# Reading a Nanobody Interface on Acyl-CoA Binding Protein

A single tyrosine stands out on this target surface. It sits on a helix with lysines close by, offering a flat aromatic face in a positively charged neighbourhood. Around it lie a greasy patch on another helix and a loop carrying an exposed phenylalanine. The target is acyl-CoA binding protein from the fungus *Morchella*, a member of a family that carries fatty acyl-CoA molecules inside cells.

The binder is a nanobody, a single antibody domain that usually grips its target through three loops, CDR1, CDR2 and CDR3. Every structure and every outcome below was computed, not measured, so laboratory results could turn out differently.

Target sequence: MTSAEFDAAVTAVNSFKKMPSQDDALLFYAYFKTAKFGKPTDGRPGLFDMKGRYKYDAWAKAADELSPEEAQKKYIELYESKKADYEN

Starting nanobody sequence: EVQLAESGGGLVEPGGSLRLSCAASGRITSNNPMGWGRQAPGKQRELVATIDRDGSTAYVDSVKGRFTISRDNAKNTVYLQMNSLKPEDTAVYYCNALVNVGAGDFSDSWGQGTQVTVSS

Predicted complex (target, then binder):
């Protein structure tokens, strides 16, 4: 269900030489999960799974706002806007 | 880089109070979830309080009502106000932050710790 352009963007993002900002990393995660899986199927993680809750909340928010196809476009847009900052 | 520097530990009598501080630097901002953990002698480290980027907090039952986590975004600093301290609160307290280690990948970072001793 994912486009070749989206798949290429994911590969490029995974090859970034510079560390993305915390916010950009979370957006890449959320758009990727929404693009690949739609809405979360598991419940929100427990209070002391800090990493799980952080990731879940971002994914759930993106999936409330975007279809999988829209999330692919958002991922590509984010990549294109940020690649100069991180690729080298 | 990511750096977490705890301060404010010390010796205090039962029933007393201490305020711990954690100065964050490097890539850590108010958008990073943070927390406090502690490690008592002979025990494993446990998270006791967390604060999300939206300001939501959580506490383990043994400290609820006594400990308060807060964040000063202007100073990039997280605090733990500890009231009504008990001998069982004696531990090394560690600051914790959740930090990205790549695009879409995250890991816990811990400080060096500050000793809190509650003893009469």
């Amino acid at each position: 269900m994912t486009s070749a352009e989206f798949d290429a963007a994911v590969t490029a993002v995974n090859s970034f030489k510079k560390m993305p900002s915390q916010d950009d990393a979370l957006l890449f995660y959320a758009y990727f999960k929404t693009a690949k899986f739609g809405k979360p199927t598991d419940g929100r993680p427990g209070l002391f799974d800090m990493k799980g809750r952080y990731k879940y909340d971002a994914w759930a928010k993106a999936a409330d706002e975007l279809s999988p196809e829209e999330a692919q476009k958002k991922y590509i847009e984010l990549y294109e806007s940020k690649k100069a900052d991180y690729e080298n | 880089e990511v750096q977490l520097a705890e301060s404010g530990g010390g010796l205090v009598e039962p029933g007393g109070s201490l305020r711990l501080s954690c100065a964050a630097s490097g890539r850590i901002t108010s958008n990073n979830p943070m927390g406090w953990g502690r490690q008592a002698p002979g025990k494993q480290r446990e998270l006791v309080a967390t604060i999300d980027r939206d300001g939501s907090t959580a506490y383990v039952d043994s400290v609820k009502g006594r400990f308060t986590i807060s964040r000063d975004n202007a100073k990039n600093t997280v605090y733990l106000q500890m009231n009504s301290l008990k001998p069982e609160d004696t531990a090394v307290y560690y600051c914790n932050a959740l930090v990205n280690v790549g695009a879409g990948d995250f890991s816990d970072s811990w400080g060096q710790g500050t000793q809190v001793t509650v003893s009469s």

Residues are numbered sequentially along each chain, not by an antibody scheme. The tyrosine is the target's Y54, and in the starting design the binder's P33, L98 and F106 all packed against it. F106, in CDR3, also covered the target's Q22, A25 and L26. In CDR1, the binder's N31 and N32 hydrogen-bonded to the target's D23 and Q22. In CDR2, the binder's T50 packed on the target's F48 and M50.

Each mutant below was compared with the running best, which at first was the starting design.

## N32→R and A103→L

The binder's N32, in CDR1, hydrogen-bonded to the target's Q22 and packed on it. A103, in CDR3, made a small contact with the target's F28. This mutant put a long, charged side chain at the first position and a larger greasy one at the second.

It ranked far worse in the prediction, so the starting design stayed the running best. R32 kept its bond to Q22 and added packing on Y54, while L103 spread over the target's V13, P20, A25 and F28. Yet G104 lost its backbone bond with A25, and F106 lost its packing there. Leucine's extra bulk may have disturbed those neighbours, but the two changes were not separated.

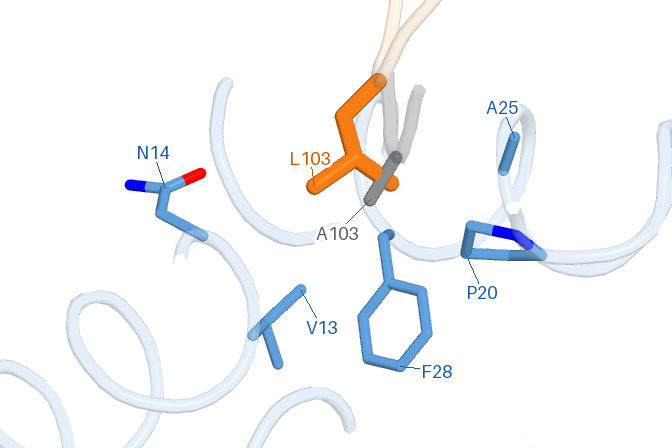
A103→L on the binder, with the old side chain in gray, the new one in orange and the target's V13, N14, P20, A25 and F28 in blue. These views use one predicted model apiece and draw its polar contacts as dashes; the description keeps to bonds found in a majority of the models.

## A58→G and G104→M

A58, in CDR2, packed on the target's L47. G104, in CDR3, had no side chain to offer, but its backbone hydrogen-bonded with the backbone of the target's A25. The changes trimmed one position and extended the other.

The modelled interaction got stronger, and this mutant became the running best. G58 now only grazed the target's L47, and the backbone bond at A25 was gone. In exchange, M104 reached the target's F28, Y29, F32 and Y75. A long, nonpolar side chain suits such an aromatic cluster, which probably helped, though the pair was tested only together.

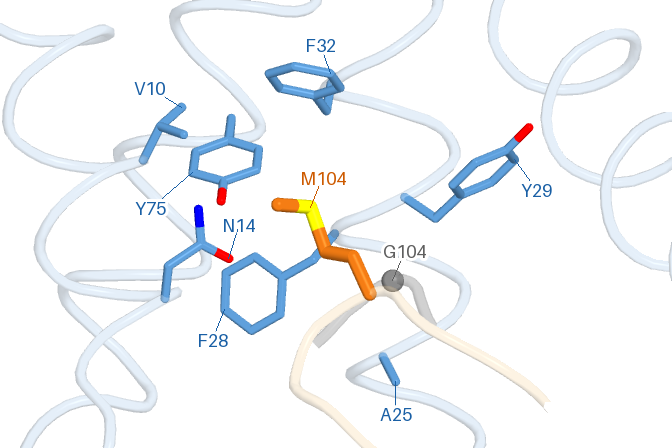
G104→M on the binder, shown with the target's V10, N14, A25, F28, Y29, F32 and Y75.

## M104→Y and F106→W

Both changes fell in CDR3. M104 lay among the target's four aromatics, and F106 packed on the target's Q22, A25, L26, Y54 and K55. The mutant offered a ring with a hydroxyl at 104 and a larger ring at 106.

It scored far below the running best, which was kept. Y104 gained a hydrogen bond to Y75 but lost contact with F32. W106 picked up Y29 and K51 but no longer packed on Q22, and the neighbouring A103 let go of V13 and P20. Tryptophan's size may have crowded this part of the loop, though either change could carry the cost.

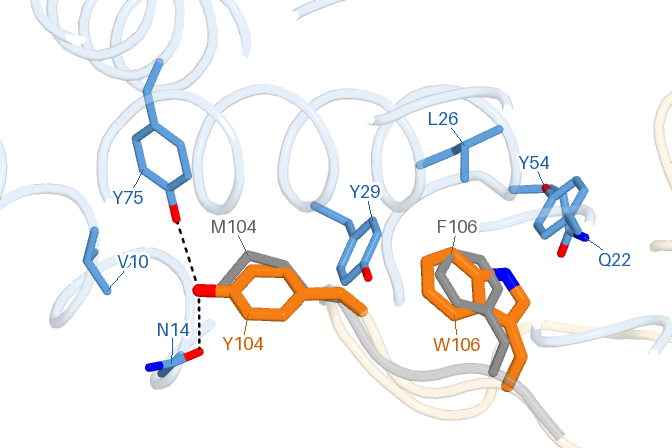
M104→Y and F106→W on the binder, shown with the target's V10, N14, Q22, L26, Y29, Y54 and Y75.

## D52→Y

The binder's D52, in CDR2, only grazed the target's R44 in the running best. In the starting design it had also sat near D57, another negative charge. The change replaced this acid with a large aromatic ring bearing a hydroxyl.

Predicted binding was stronger, and D52→Y was carried forward. Y52 packed on the target's L47, M50 and R53, and its side chain hydrogen-bonded to the backbone of L47. The binder's T50 gained a similar bond to the same backbone. Because this was a single change, the gain belongs to it, and tyrosine's mix of a broad ring and a polar group is the likely reason.

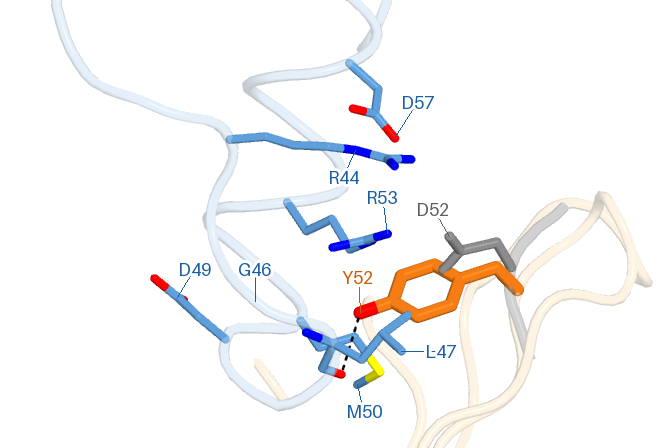
D52→Y on the binder, shown with the target's R44, G46, L47, D49, M50, R53 and D57.

## N31→H, S56→E and A103→P

This mutant touched all three loops. N31, in CDR1, hydrogen-bonded to the target's D23. S56, in CDR2, lay at the margin of the target's L47. A103, in CDR3, packed on V13 and P20.

The triple mutant came out ahead in the prediction and became the new running best. H31 kept the bond to D23 and packed on it as well. E56 formed salt bridges with the target's R44 and R53 while packing on L47, and P103 held the same two contacts as before. The opposite charges at E56 offer the clearest likely benefit, but the three changes cannot be ranked against one another.

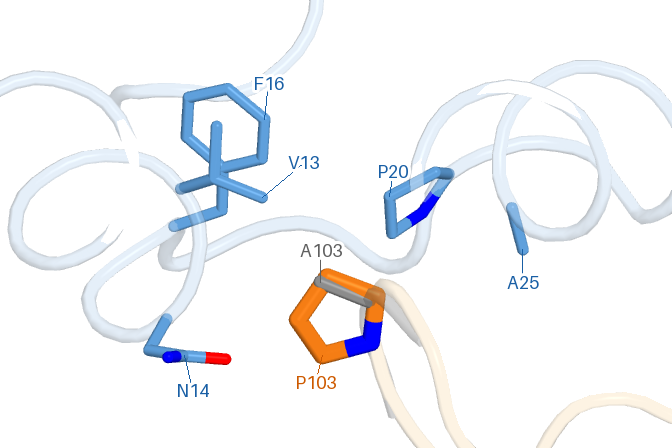
A103→P on the binder, shown with the target's V13, N14, F16, P20 and A25.

## P33→R, G35→A and L98→F

P33, in CDR1, packed on the target's Y54, while G35 had no lasting contact. L98, in CDR3, packed on M50, K51 and Y54, and its backbone hydrogen-bonded to Q22. The mutant placed a charge at 33, a methyl group at 35 and an aromatic ring at 98.

The prediction ranked it far worse, leaving the running best unchanged. The model could not settle on a reliable placement, so the new contacts cannot be read. An arginine at 33 would bring positive charge towards a region that already holds K51, which is one possible problem among three changes.

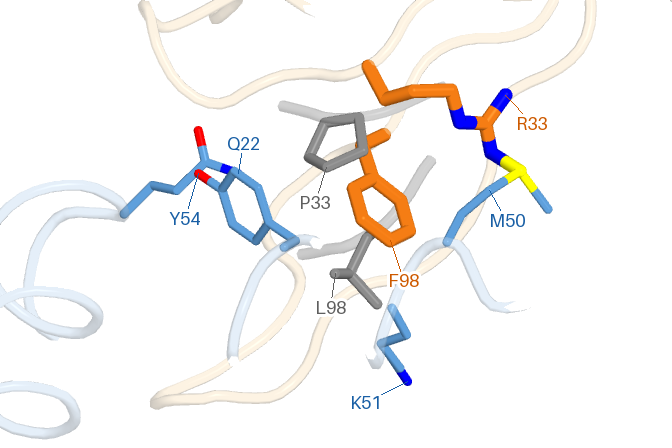
P33→R and L98→F on the binder, shown with the target's Q22, M50, K51 and Y54.

## Y59→T and V99→T

Y59, in CDR2, skimmed the target's F48. V99, in CDR3, did much the same at Q22. Both were replaced by the smaller, polar threonine.

The mutant scored about level with the running best, which was retained. Both threonines stayed at the fringe, just as the old residues had. Nearby, P33 gained packing on M50 while T50 lost it. With so little contact at stake in either position, a near-neutral result is unsurprising.

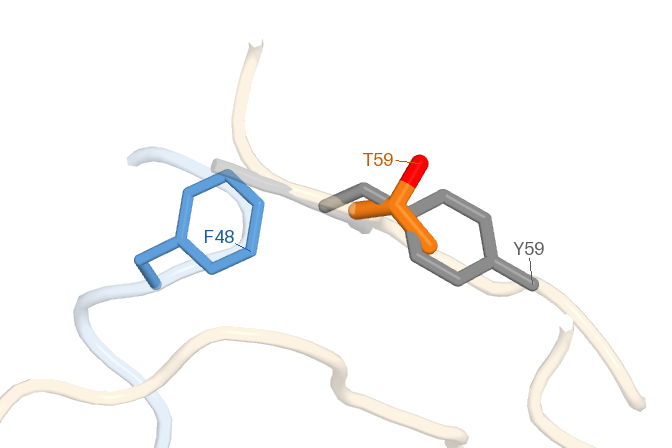
Y59→T on the binder, shown with the target's F48.

## L98→F, N100→G and V101→R

All three changes sat in CDR3. L98 covered M50, K51 and Y54. N100 packed on M19 and A25, its side chain hydrogen-bonded to the backbone of P20, and its own backbone bonded to Q22. V101 lay at the edge of M19.

The modelled interaction was far weaker, and the running best stood. No dependable pose emerged, so the fate of each contact is unknown. Glycine has no side chain with which to replace N100's polar contact at P20, a plausible part of the loss, but the other two changes may also have contributed.

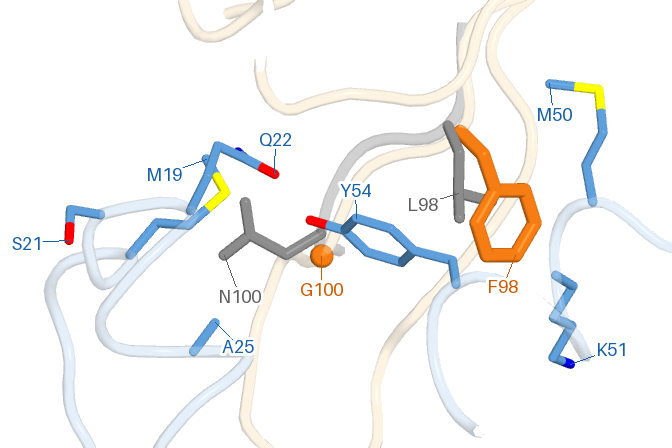
L98→F and N100→G on the binder, shown with the target's M19, S21, Q22, A25, M50, K51 and Y54.

## R53→S, N100→F and F106→M

The binder's R53, in CDR2, just reached the target's D23. N100 combined packing with hydrogen bonds at P20 and Q22, and F106 spread across Q22, A25, L26, Y54 and K55. The mutant shortened the first, made the second aromatic and turned the third into a flexible chain.

It ranked far below the running best, which was kept. F100 covered M19, Q22, A25 and L26 but lost the side-chain bond to P20's backbone. M106 held on to Y54 and K55 and gained K51, but let go of Q22, A25 and L26. L98 also lost its backbone bond to Q22. Giving up N100's polar group and F106's ring together may explain the drop, without showing which mattered more.

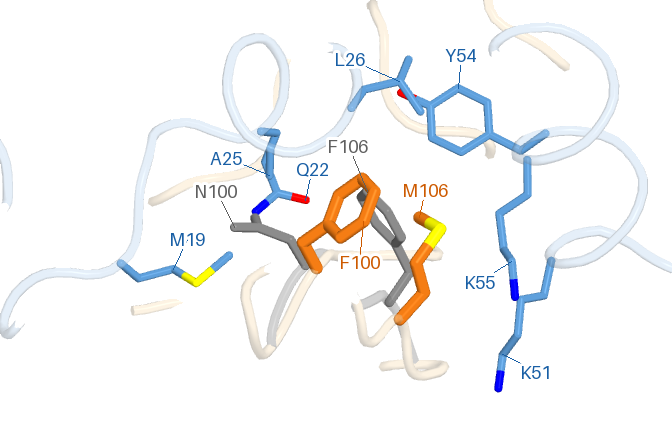
N100→F and F106→M on the binder, shown with the target's M19, Q22, A25, L26, K51, Y54 and K55.

## F106→D

Here F106 was changed alone. Its ring packed on A25, L26 and Y54, with Q22 and K55 also in contact. Aspartate is smaller and negatively charged.

Predicted binding was far weaker, and the running best did not change. The model found no trustworthy pose for the mutant. Lysines nearby might seem to welcome an acid, but the loss of a nonpolar ring beside A25, L26 and Y54 probably outweighed any such attraction.

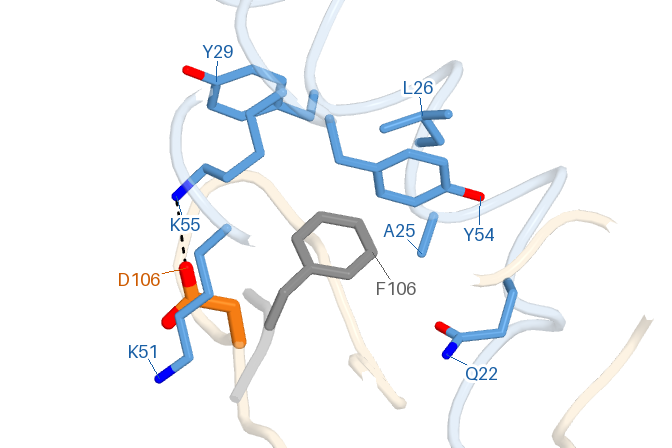
F106→D on the binder, shown with the target's Q22, A25, L26, Y29, K51, Y54 and K55.

## M34→Y, E56→W and L98→R

M34, in CDR1, lightly touched the target's M50. E56 made salt bridges with the target's R44 and R53 and packed on L47. L98 packed on M50, K51 and Y54. The mutant brought in two large aromatics and a positive charge.

It came out far behind in the prediction, and the running best remained in place. Its contacts could not be modelled with confidence. Tryptophan cannot form E56's salt bridges, and L98→R puts a positive charge where the leucine had touched K51. Both are plausible costs, but the test does not divide them.

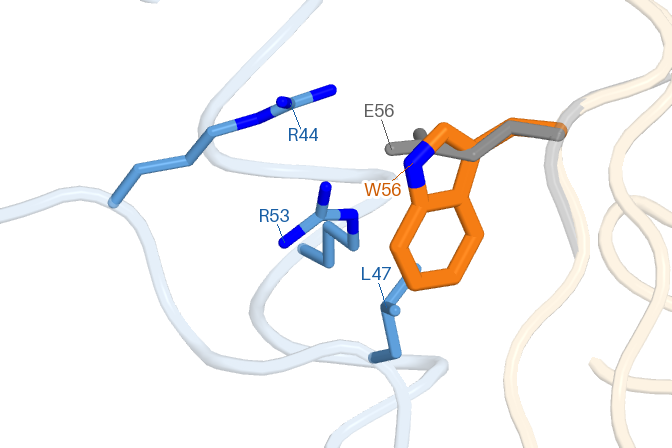
E56→W on the binder, laid onto the earlier design's pose and shown with the target's R44, L47 and R53.

## Y59→F

Y59 was revisited alone. It still only skimmed the target's F48, and the change to phenylalanine removed just its hydroxyl.

The mutant scored on a par with the running best and was not carried forward. F59 touched F48 as lightly as the tyrosine had. The hydroxyl evidently contributed little to the predicted interaction, in keeping with the residue's position at the margin.

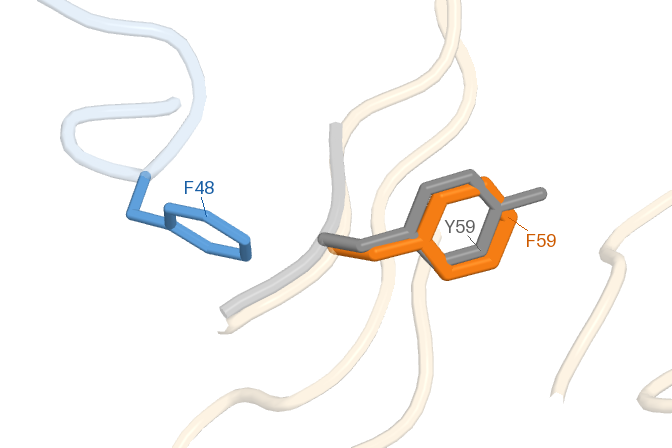
Y59→F on the binder, shown with the target's F48.

## N96→M, N100→D and V101→W

N96, in CDR3, was a light neighbour of the target's M50. N100 held its contacts at M19, P20, Q22 and A25, and V101 brushed M19. The mutant introduced a greasy chain, a negative charge and a large ring.

It ranked far worse, and the running best was kept. Again the model offered no clear placement. At 100, a charge replaced a neutral polar group that had been well engaged, which may have hurt, but V101→W also added considerable bulk next door.

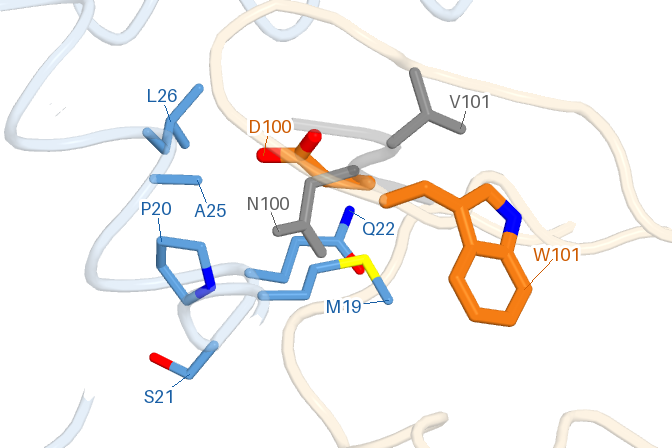
N100→D and V101→W on the binder, shown with the target's M19, P20, S21, Q22, A25 and L26.

## N32→I and N96→H

N32 hydrogen-bonded to the target's Q22 and packed on it, while N96 stayed near M50. The changes made the first position nonpolar and gave the second an aromatic ring.

Predicted binding was weaker, though not drastically so, and the running best held. I32 still packed on Q22 but lost the hydrogen bond. H96 gained packing on M50, and P33 did too. Leaving the polar Q22 without its partner is a likely cost, one that the added packing did not offset.

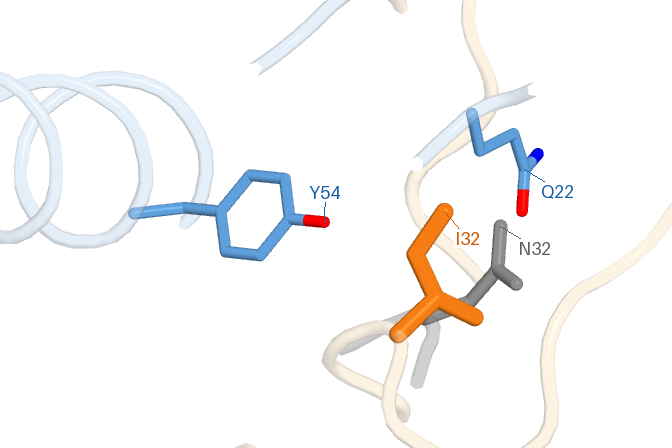
N32→I on the binder, shown with the target's Q22 and Y54.

## V99→Q, G102→R and F106→Y

V99 and G102 were peripheral CDR3 residues, near Q22 and near M19 and A25 respectively. F106 was central. The mutant lengthened the first two side chains and added a hydroxyl to the ring at 106.

The prediction put it far behind the running best, which stayed as it was. Y106 kept all of F106's packing, added K51 and hydrogen-bonded to the backbones of Q22 and L26. However, N100 lost its backbone bond to Q22, and N32 lost its packing there. The contacts do not account for so large a drop, and no single change can be blamed.

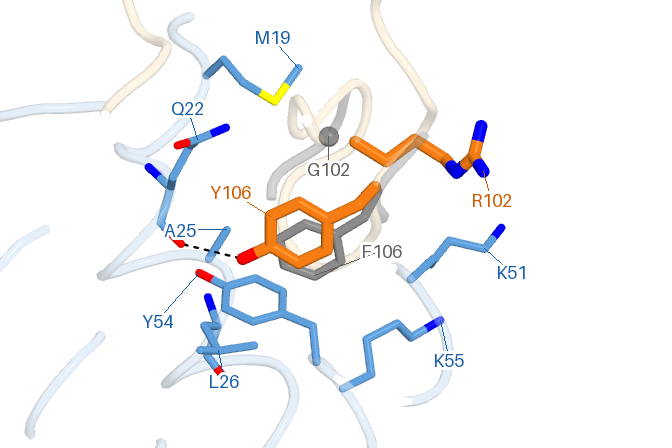
G102→R and F106→Y on the binder, shown with the target's M19, Q22, A25, L26, K51, Y54 and K55.

## N32→E, P103→V and M104→Y

N32 bonded to Q22, P103 packed on V13 and P20, and M104 lay among F28, Y29, F32 and Y75. The mutant brought an acid to CDR1 and two new side chains to CDR3.

The modelled interaction became far weaker, so the running best was kept. V103 added F28 to its contacts, and Y104 kept all four aromatics while hydrogen-bonding to Y75. E32 bonded to Y54 instead of Q22 and sat near D23, while H31 lost its contacts with D23. Repulsion between the two acids is a likely contributor, though not an isolated one.

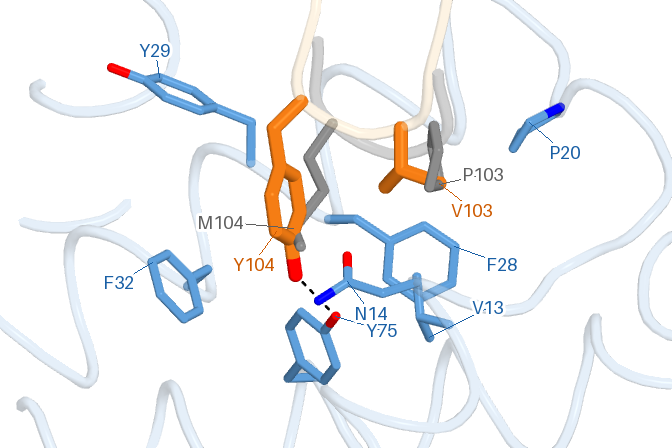
P103→V and M104→Y on the binder, shown with the target's V13, N14, P20, F28, Y29, F32 and Y75.

## P33→V

P33 packed on the target's Y54. This single change swapped it for valine, another compact nonpolar residue.

The mutant ranked worse, and the running best stood. V33 kept Y54 and even added M50, while the binder's L47 and N96 also packed on M50. The contact picture therefore does not explain the decline.

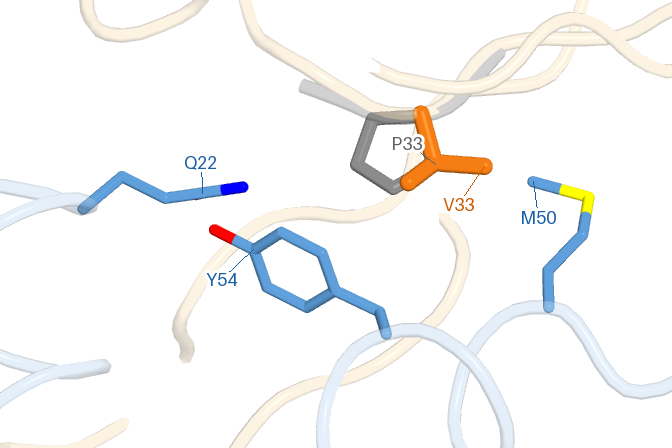
P33→V on the binder, shown with the target's Q22, M50 and Y54.

## Y59→N and F106→L

Y59 remained a marginal neighbour of F48, while F106 packed on Q22, A25, L26, Y54 and K55. The mutant put a small polar residue at 59 and a nonpolar side chain without a ring at 106.

It scored far below the running best, which was retained. N59 still barely met F48. L106 packed only on K51 and K55, and N32 lost its hydrogen bond to Q22. Losing the aromatic ring probably left much of the central patch uncovered, although the change at 59 came along with it.

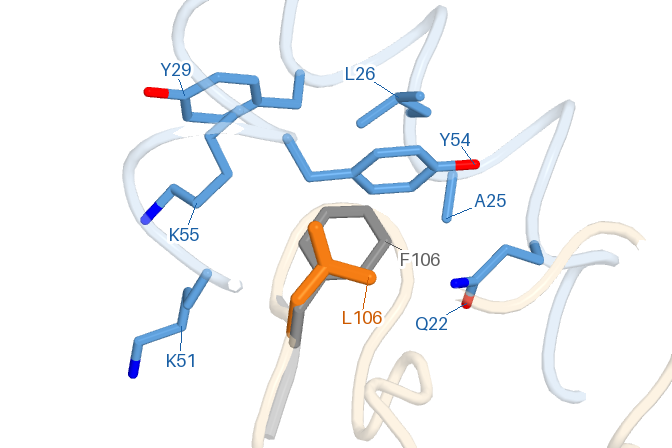
F106→L on the binder, shown with the target's Q22, A25, L26, Y29, K51, Y54 and K55.

## The design that came out on top

The best design overall combined N31→H, D52→Y, S56→E, A58→G, A103→P and G104→M. It ranked far better than the starting nanobody, and its modelled interface was a confident one.

Final nanobody sequence: EVQLAESGGGLVEPGGSLRLSCAASGRITSHNPMGWGRQAPGKQRELVATIYRDGETGYVDSVKGRFTISRDNAKNTVYLQMNSLKPEDTAVYYCNALVNVGPMDFSDSWGQGTQVTVSS

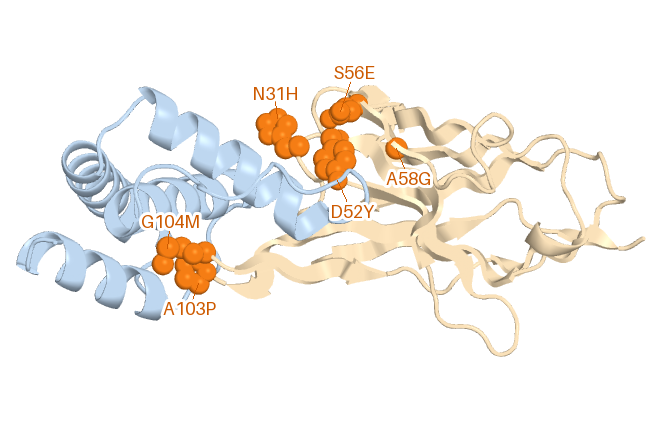
The whole final complex, with the target in pale blue, the binder in pale orange and the side chains that differ from the start as orange spheres.

## What this target wants from a binder

The predictions favor an aromatic anchor at 106, packed over Q22, A25, L26 and Y54. Phenylalanine outperformed every alternative tried there, but only aspartate was tested alone. Similar ring chemistry was no guarantee: the mutants carrying tyrosine or tryptophan also fell far behind, with other changes aboard.

Beside that anchor, position 104 appears to suit a long, nonpolar side chain. Methionine reached the aromatic cluster of F28, Y29, F32 and Y75, and both mutants that replaced it with tyrosine did poorly, always in company. At 103, proline belonged to a successful combination, while leucine and valine appeared in unsuccessful ones.

Around Q22, the favored pattern is neutral and polar. N32 supplies a side-chain hydrogen bond, and N100 adds a backbone bond there plus a side-chain bond to P20's backbone. No replacement at either position helped, though none was tested alone. The binder's L98 and P33 cover the area around Y54. Proline beat valine in a direct test, while the case for leucine rests on combined changes.

In CDR2, tyrosine at 52 has the clearest support, covering the target's L47, M50 and R53. An acid at 56 fits the target's R44 and R53. Position 59 looks tolerant of threonine or phenylalanine.

The predictions advise against placing an acid at 106, and they give reason for caution about negative charge near D23, positive charge near K51, or trading away the polar contacts at Q22. They also warn against judging a change by contacts alone, since several mutants gained contacts and still ranked worse.